# Antibody designs against a helix-turn-helix protein

The target is a helix-turn-helix protein from Alteribacillus persepolensis: MYKCELKIMILQKGYKNVKAFSESCGVNANTLSSIMNGHRLPSFDSVYKICRTLDMRPDEIWKEQE

The starting antibody Fv, numbered sequentially along each chain: VH: QVQLQESGPGLVKPSETLSLTCTVSGGSISSIYSYWGWIRQPPGKGLEWIGSIYISGNTFYNPSLKSRVTISVDTSKNQFSLKMNSMTAADTAVYYCARGSLLYDGYQVTVADGAFDYWGQGTLVTVSS VL: QSALTQPPSVSGAPGQRVAISCTGSSANTGGSYEFHWYQQLPRTAPKLLIYGNSRRLSGVPDRFSGSQSGTSASLVITGLQPEDEADYFCQSDDQNLNADVFGTGTKVTVL

The predicted pose of the binder on its target:
């Protein structure tokens, strides 16, 4: 499965919290929180918005677990 | 076990700049899973967050202090530092350095947002002429 | 500026239950509503007890518990012990200020 490191990455990129990142990437804050807590994998549209805003690849954020 | 120790002057004159250093031992400052903060406490008063720095160099500051505060990291010395300009008597406080962790447990990533789990013992800085 | 509001003091006899409120506004919590709690014994640095509203840090006795409802949080100490006499601070992120904010602090007195 995937370990989501999105919260770590937004902090490293200068977003203090989910609200700040939501306003920048255009993904709803509740959706981002659900993704960050590992409750679900993001939709393809959400991955695109998140990754372009962070300038990161999906595999840099969602890590495959052993 | 991670330990933090503040160092710097205990007395600063009004209008001068405070410089403090926090030395980290028992662990590396270079983890993307940690952040490093400065918090102060005027005698007999509450806690005030000054700012936090990530190993990327990205820094967050208390907006009320931002214009006169700089936090930086020196990975070669395993240290991070606080510089605060234009000190006044209102800045007299105990200054703490602290570590925050982005913790994981089991199969789910659990991130402690903004918490500080290790603290230095604190150093009193008095602003007086 | 705007801090998380806590009662200045609470007290209880040994064995009793005390609760400490931490009240923010929607501005302070910004929708995430994650609160942390610290104990500060006299002349010592603060010690993290509870993070993420209700998660106890390793080594913290289970008589300490945290909860969150809306823009408020609560720390409860059951089975109050003399060594619990300390100052307690809550903390949360203020998503409008992009800043960490501590509560005003509560002195717990054990009678």
């Amino acid at each position: 499965m995937y370990k989501c490191e999105l919260k770590i990455m937004i902090l490293q990129k200068g977003y203090k919290n989910v609200k700040a990142f939501s306003e920048s990437c255009g993904v709803n804050a509740n959706t981002l929180s659900s993704i960050m807590n590992g409750h679900r994998l993001p939709s393809f549209d959400s991955v695109y918005k998140i990754c372009r805003t962070l300038d990161m690849r999906p595999d840099e954020i969602w890590k495959e677990q052993e | 076990q991670v330990q933090l120790q503040e160092s710097g002057p205990g007395l600063v004159k009004p209008s001068e700049t405070l410089s403090l250093t926090c030395t980290v031992s028992g662990g590396s400052i270079s983890s993307i899973y940690s952040y490093w903060g400065w918090i102060r406490q005027p005698p007999g008063k509450g806690l005030e967050w000054i700012g936090s720095i990530y190993i990327s160099g990205n820094t967050f500051y208390n907006p009320s202090l931002k214009s006169r505060v700089t936090i930086s990291v020196d990975t070669s010395k395993n240290q991070f530092s606080l510089k605060m300009n234009s000190m006044t008597a209102a800045d007299t406080a105990v200054y703490y350095c602290a570590r925050g962790s982005l913790l994981y447990d089991g199969y789910q990533v659990t991130v402690a947002d903004g918490a500080f789990d290790y603290w230095g013992q604190g150093t009193l800085v008095t602003v007086s002429s | 500026q705007s801090a998380l509001t806590q009662p200045p003091s609470v007290s209880g006899a040994p064995g009793q239950r005390v609760a400490i409120s931490c009240t923010g506004s929607s501005a302070n919590t910004g929708g995430s509503y994650e609160f942390h709690w610290y104990q500060q014994l006299p002349r010592t640095a603060p010690k993290l007890l509870i993070y993420g509203n209700s998660r106890r840090l390793s080594g913290v006795p289970d008589r300490f518990s945290g909860s969150q409802s809306g823009t408020s949080a609560s720390l409860v100490i059951t089975g109050l012990q003399p060594e619990d006499e300390a100052d307690y601070f809550c903390q949360s992120d203020d998503q409008n200020l992009n800043a960490d904010v501590f509560g005003t602090g509560t002195k717990v007195t054990v009678l």

None of these binders has been made or tested, so all structures and binding effects are predictions.

1. We replace VH isoleucine 32 with serine and VH phenylalanine 60 with arginine. Against the starting design, the predicted outcome is a large loss. Originally, the CDR-H1 backbone at Ile32 hydrogen-bonds to target Gln12, and Phe60 in CDR-H2 lies against the target's Gly14–Tyr15–Lys16 loop. The variant cannot be placed reliably. An arginine beside Lys16 might be repelled, but either replacement could be responsible.

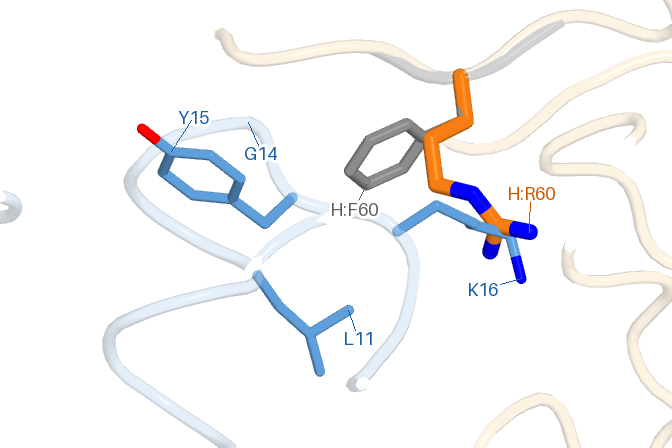
VH Phe60 to arginine, overlaid on the earlier pose near target Leu11, Gly14, Tyr15 and Lys16, with the old side chain gray, the new orange and the target blue. Dashes in these pictures mark polar contacts in a single prediction; a bond that most other predictions lack is treated as absent in the text.

2. Next come VH serine 56 to threonine and VH leucine 102 to glycine. Honestly, the prediction looks like a wash. Threonine keeps a hydroxyl and still hydrogen-bonds to target Gln12, while glycine gives up the CDR-H3 leucine's contact with target Ile8 and Leu11. A new bond from the VH Ser34 backbone to Gln12 may offset some losses. The starting design stays.

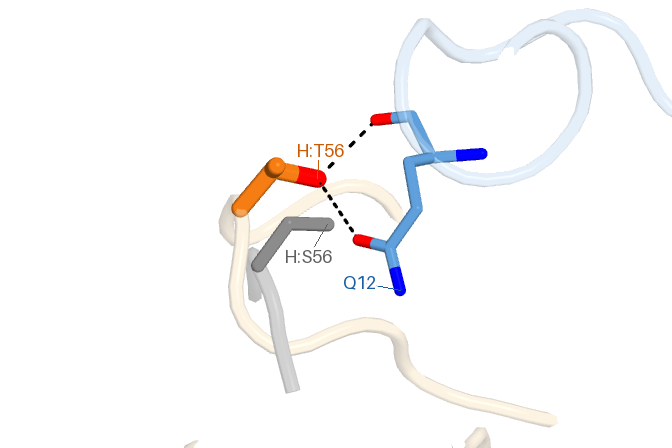
VH Ser56 to threonine, beside target Gln12.

3. Changing VH tyrosine 104 to leucine and VH valine 111 to glycine is predicted to preserve binding. These CDR-H3 positions let go of target Lys3 and Lys7, respectively, while VH Tyr54 reaches target Ile8 and VH Phe60 reaches target Leu11. The lost contacts seem dispensable or compensated. We keep the starting design.

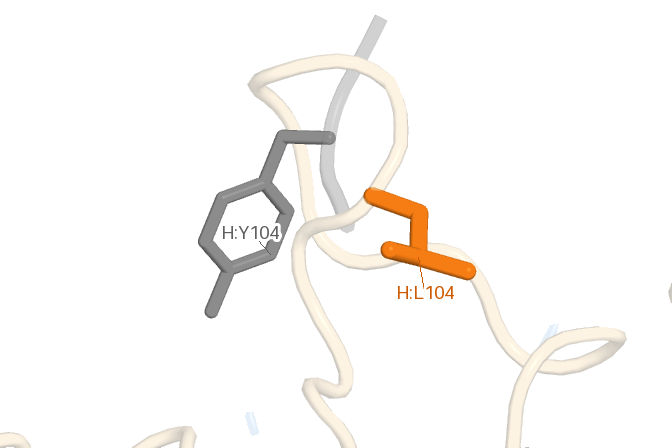
VH Tyr104 to leucine, with the old binder overlaid on the new pose and no target residue near enough to draw.

4. The design with VH phenylalanine 60 to tyrosine and VL glutamine 95 to aspartate underperforms the best design so far in the prediction. Tyrosine keeps the ring's loop contacts and adds hydrogen bonds to the target backbone at Leu11 and Tyr15. In CDR-L3, the shorter aspartate bonds to target Asn17 but loses glutamine's bond to the target Lys19 backbone. VL Asp93 and Asn96 also lose hydrogen bonds, which may outweigh the gains. Neither replacement is kept.

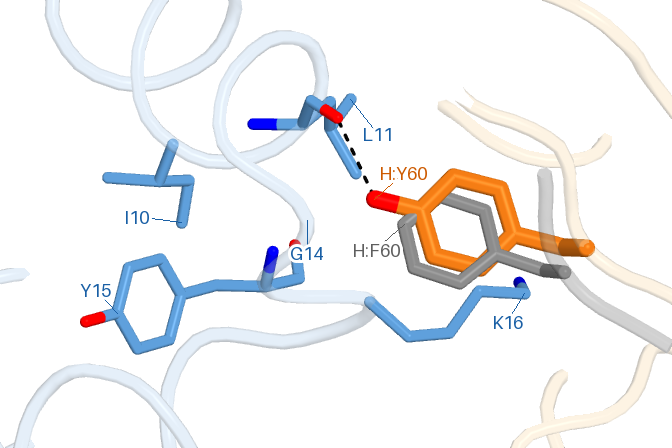
VH Phe60 to tyrosine, with target Leu11, Gly14, Tyr15 and Lys16.

5. Here's the takeaway for VH isoleucine 32 to arginine with VH leucine 103 to aspartate: predicted binding improves. Position 32 trades its backbone bond to target Gln12 for a salt bridge with target Glu5, and Asp103, like the leucine, makes no lasting contact. The binder shifts, loosening its hold on Gln12 while VH Ser56 meets target Ile8, VH Phe60 meets Leu11 and VH Thr110 meets Met36. The charge pairing is a plausible cause, though it isn't tested alone. Both replacements carry forward.

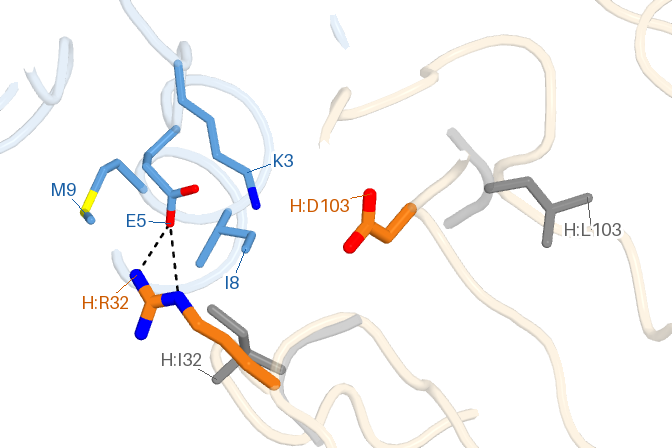
VH Ile32 to arginine and VH Leu103 to aspartate, with the old binder overlaid on the new pose near target Lys3, Glu5, Ile8 and Met9.

6. For VH tyrosine 104 to leucine with VL alanine 99 to serine, the computed outcome against the best design so far is a gain. In this pose, neither tyrosine nor leucine at 104 holds the target. Ser99 just grazes target Lys16, which alanine did not, and VL Asn98 stops resting on that lysine. These contacts don't explain the gain. We carry both replacements forward.

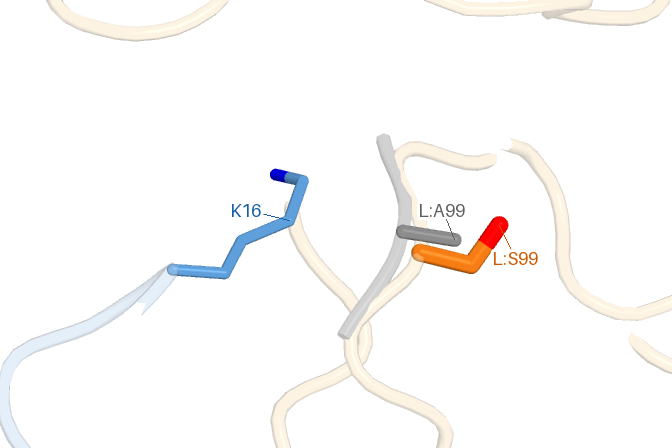
VL Ala99 to serine, beside target Lys16.

7. VH aspartate 113 to tyrosine with VL glycine 30 to tyrosine looks like a big step backward in the prediction. Tyr113 touches target Lys7 and Leu11 and hydrogen-bonds to Lys16, but cannot keep aspartate's salt bridge to Lys7. Tyr30 brings CDR-L1 onto target Lys19 and Ala29, while VH Ser56 loses target Ile8 and Gln12. The added bulk apparently fails to repay those losses, and we discard the pair.

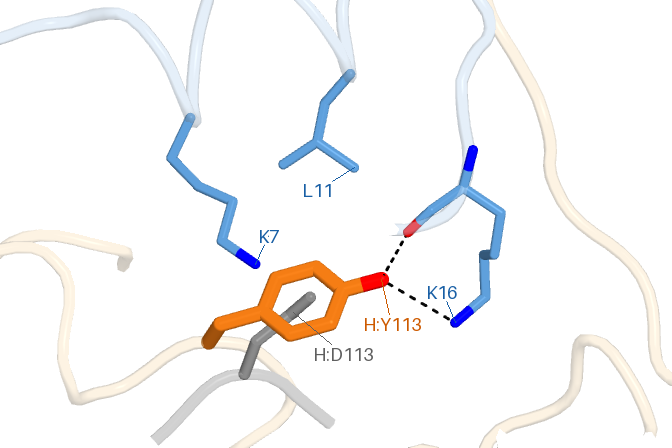
VH Asp113 to tyrosine, with target Lys7, Leu11 and Lys16.

8. Introducing VH phenylalanine 116 to lysine and VL glutamine 95 to aspartate is expected to loosen binding greatly. Position 116 holds no target residue either way, but a charge there might disturb the base of CDR-H3. Asp95 keeps glutamine's contact with target Lys19 and drops Asn17. VH Ser56 and Asn58 both lose their bonds to target Gln12. Design 6 stays.

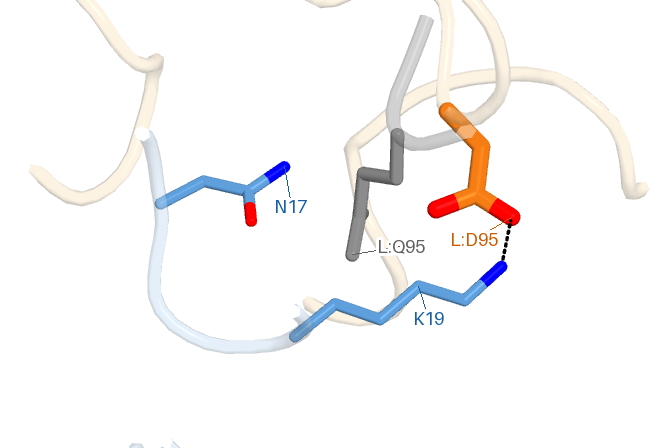
VL Gln95 to aspartate, with target Asn17 and Lys19.

9. Paired with VH glutamine 108 to valine, VL glutamine 95 to aspartate is predicted to underperform the best design so far. Position 108 only brushes target Asn37 before, and Met36 and Asn37 after. Asp95 hydrogen-bonds to target Asn17 while VL Asn98 loses its own bond there, suggesting an exchange with little benefit. VH Val109 also leaves target Lys7. We keep neither replacement.

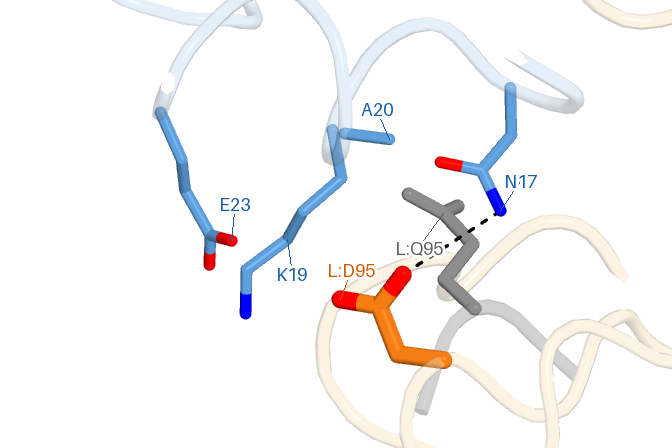
VL Gln95 to aspartate, with target Asn17, Lys19, Ala20 and Glu23.

10. With VL glutamine 95 to aspartate and VL leucine 97 to threonine, predicted binding deteriorates sharply. Beforehand, Gln95 lies against target Asn17 and Lys19, and Leu97 has no stable contact. Afterward there is no trustworthy pose to inspect. The replacements might reshape CDR-L3, and both are dropped.

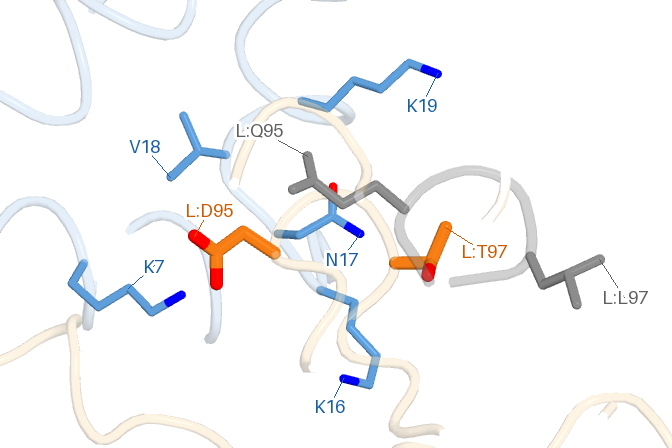
VL Gln95 to aspartate and VL Leu97 to threonine, overlaid on the earlier pose near target Lys7, Lys16, Asn17 and Lys19.

11. For VH isoleucine 55 to tyrosine with VL glutamine 95 to aspartate, the modelled outcome is a large loss. Neither residue at 55 engages the target, but neighboring Ser56 gives up target Ile8 and its backbone bond to Gln12, now merely resting against Gln12. Asp95 retains target Lys19 and loses Asn17. Aspartate near a lysine sounds attractive, yet no salt bridge from Asp95 has appeared. Design 6 stays.

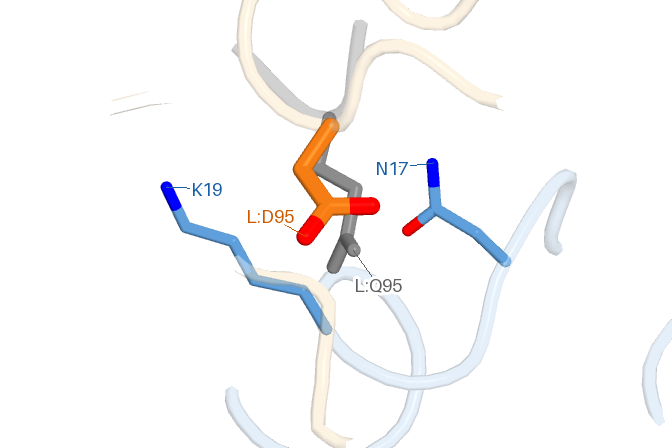
VL Gln95 to aspartate, beside target Asn17 and Lys19.

12. VH glutamine 108 to valine with VL leucine 97 to threonine looks, by prediction, like a major step backward. Position 108 moves from the edge of target Asn37 onto Lys3, and 97 remains uninvolved. VH Tyr33 loses its hydrogen bond to Lys3, which valine's side chain cannot replace, and VH Ser56 loses target Ile8 and Gln12. We set this pair aside.

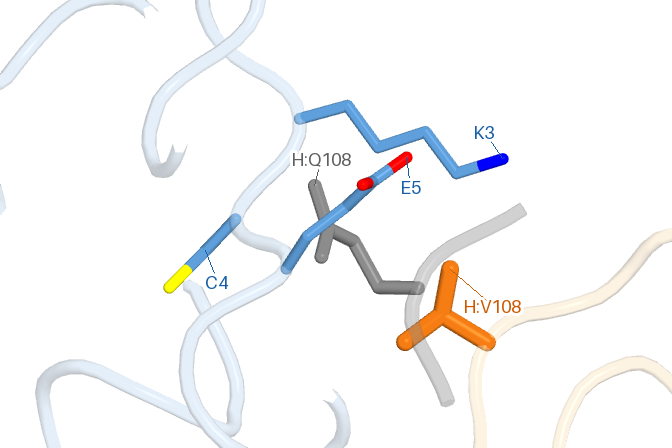
VH Gln108 to valine, with the old binder overlaid on the new pose near target Lys3, Cys4 and Glu5.

13. Combining VH isoleucine 55 to tyrosine with VH glutamine 108 to valine is predicted to loosen binding. Tyr55 gains only glancing contact with target Ile8 and Gln12. Val108 again settles on target Lys3, and the bonds from VH Tyr33 to Lys3 and from the VH Ser56 backbone to Gln12 again vanish. Trading them for loose packing seems unfavorable, so design 6 stays.

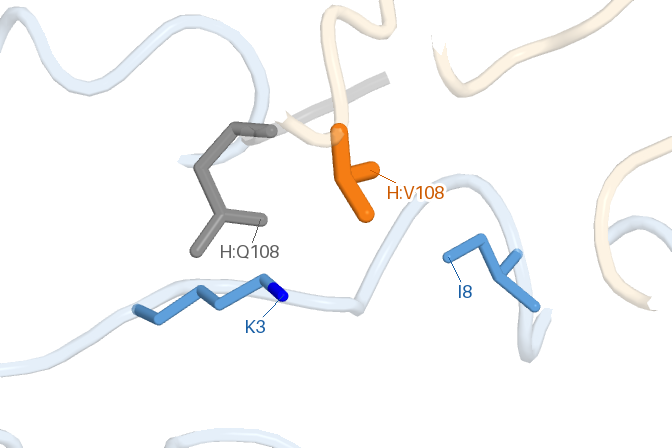
VH Gln108 to valine, with the old binder overlaid on the new pose near target Lys3 and Ile8.

14. The design with VL aspartate 93 to glutamate and VL serine 99 to aspartate falls far short of the best design so far in predicted binding. The longer Glu93 keeps the salt bridge to target Lys16 but loses the hydrogen bond to Asn17. Asp99 loses serine's faint contact with Lys16, and VH Ser56 slips off target Ile8. Geometry may matter more here than extra negative charge. Neither replacement is kept.

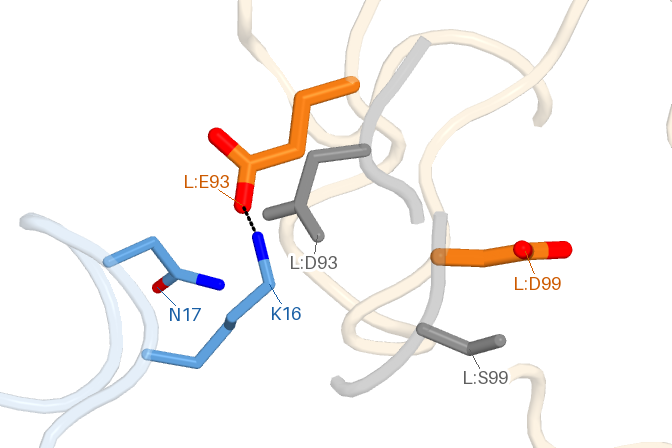
VL Asp93 to glutamate and VL Ser99 to aspartate, with target Lys16 and Asn17.

15. For VH tyrosine 54 to leucine with VH aspartate 113 to glutamate, the takeaway is that computed binding deteriorates greatly. Leu54 still touches target Leu11, and Glu113 still forms the salt bridge with target Lys7, so their own contacts don't explain it. VH Ser56 loses target Ile8 and its backbone bond to Gln12, hinting that the altered shapes disturb the fit. Both are dropped.

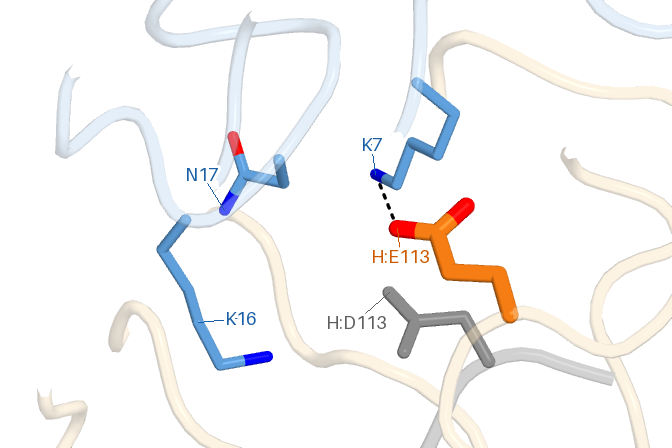
VH Asp113 to glutamate, with target Lys7, Lys16 and Asn17.

The best overall is design 6, carrying VH Arg32, VH Asp103, VH Leu104 and VL Ser99. It is predicted to bind far better than the start, with moderate confidence in the modelled interface.

Its sequence: VH: QVQLQESGPGLVKPSETLSLTCTVSGGSISSRYSYWGWIRQPPGKGLEWIGSIYISGNTFYNPSLKSRVTISVDTSKNQFSLKMNSMTAADTAVYYCARGSLDLDGYQVTVADGAFDYWGQGTLVTVSS VL: QSALTQPPSVSGAPGQRVAISCTGSSANTGGSYEFHWYQQLPRTAPKLLIYGNSRRLSGVPDRFSGSQSGTSASLVITGLQPEDEADYFCQSDDQNLNSDVFGTGTKVTVL

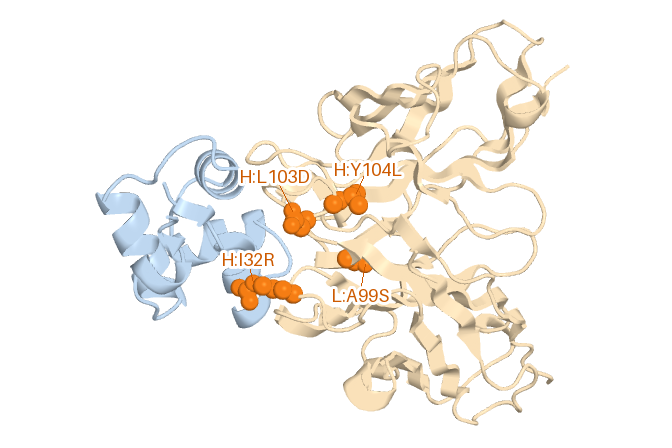
The whole final complex, target pale blue and binder pale orange, with side chains that differ from the start as orange spheres.

So what does this target want? The predictions favor complementary charges: VH Arg32 at target Glu5, VH Asp113 at target Lys7, and VL Asp93 and Asp100 at target Lys16. They favor aromatic side chains along the target's helix and following loop, with VH Tyr33 on Ile8, VH Tyr54 on Leu11, VH Phe60 across Leu11 and Gly14 to Lys16, and VH Trp49 on Lys16. Small polar VH Ser56 and Asn58 hold target Gln12, while the neutral amides of VL Gln95, Asn96 and Asn98 meet target Asn17 and Lys19.

The predictions argue against aspartate at VL 95, valine at VH 108, lengthening the aspartates at VH 113 and VL 93, and changes that pull VH Ser56 off target Ile8 and Gln12. Because the replacements come in pairs, each warning is an inference about the individual residue.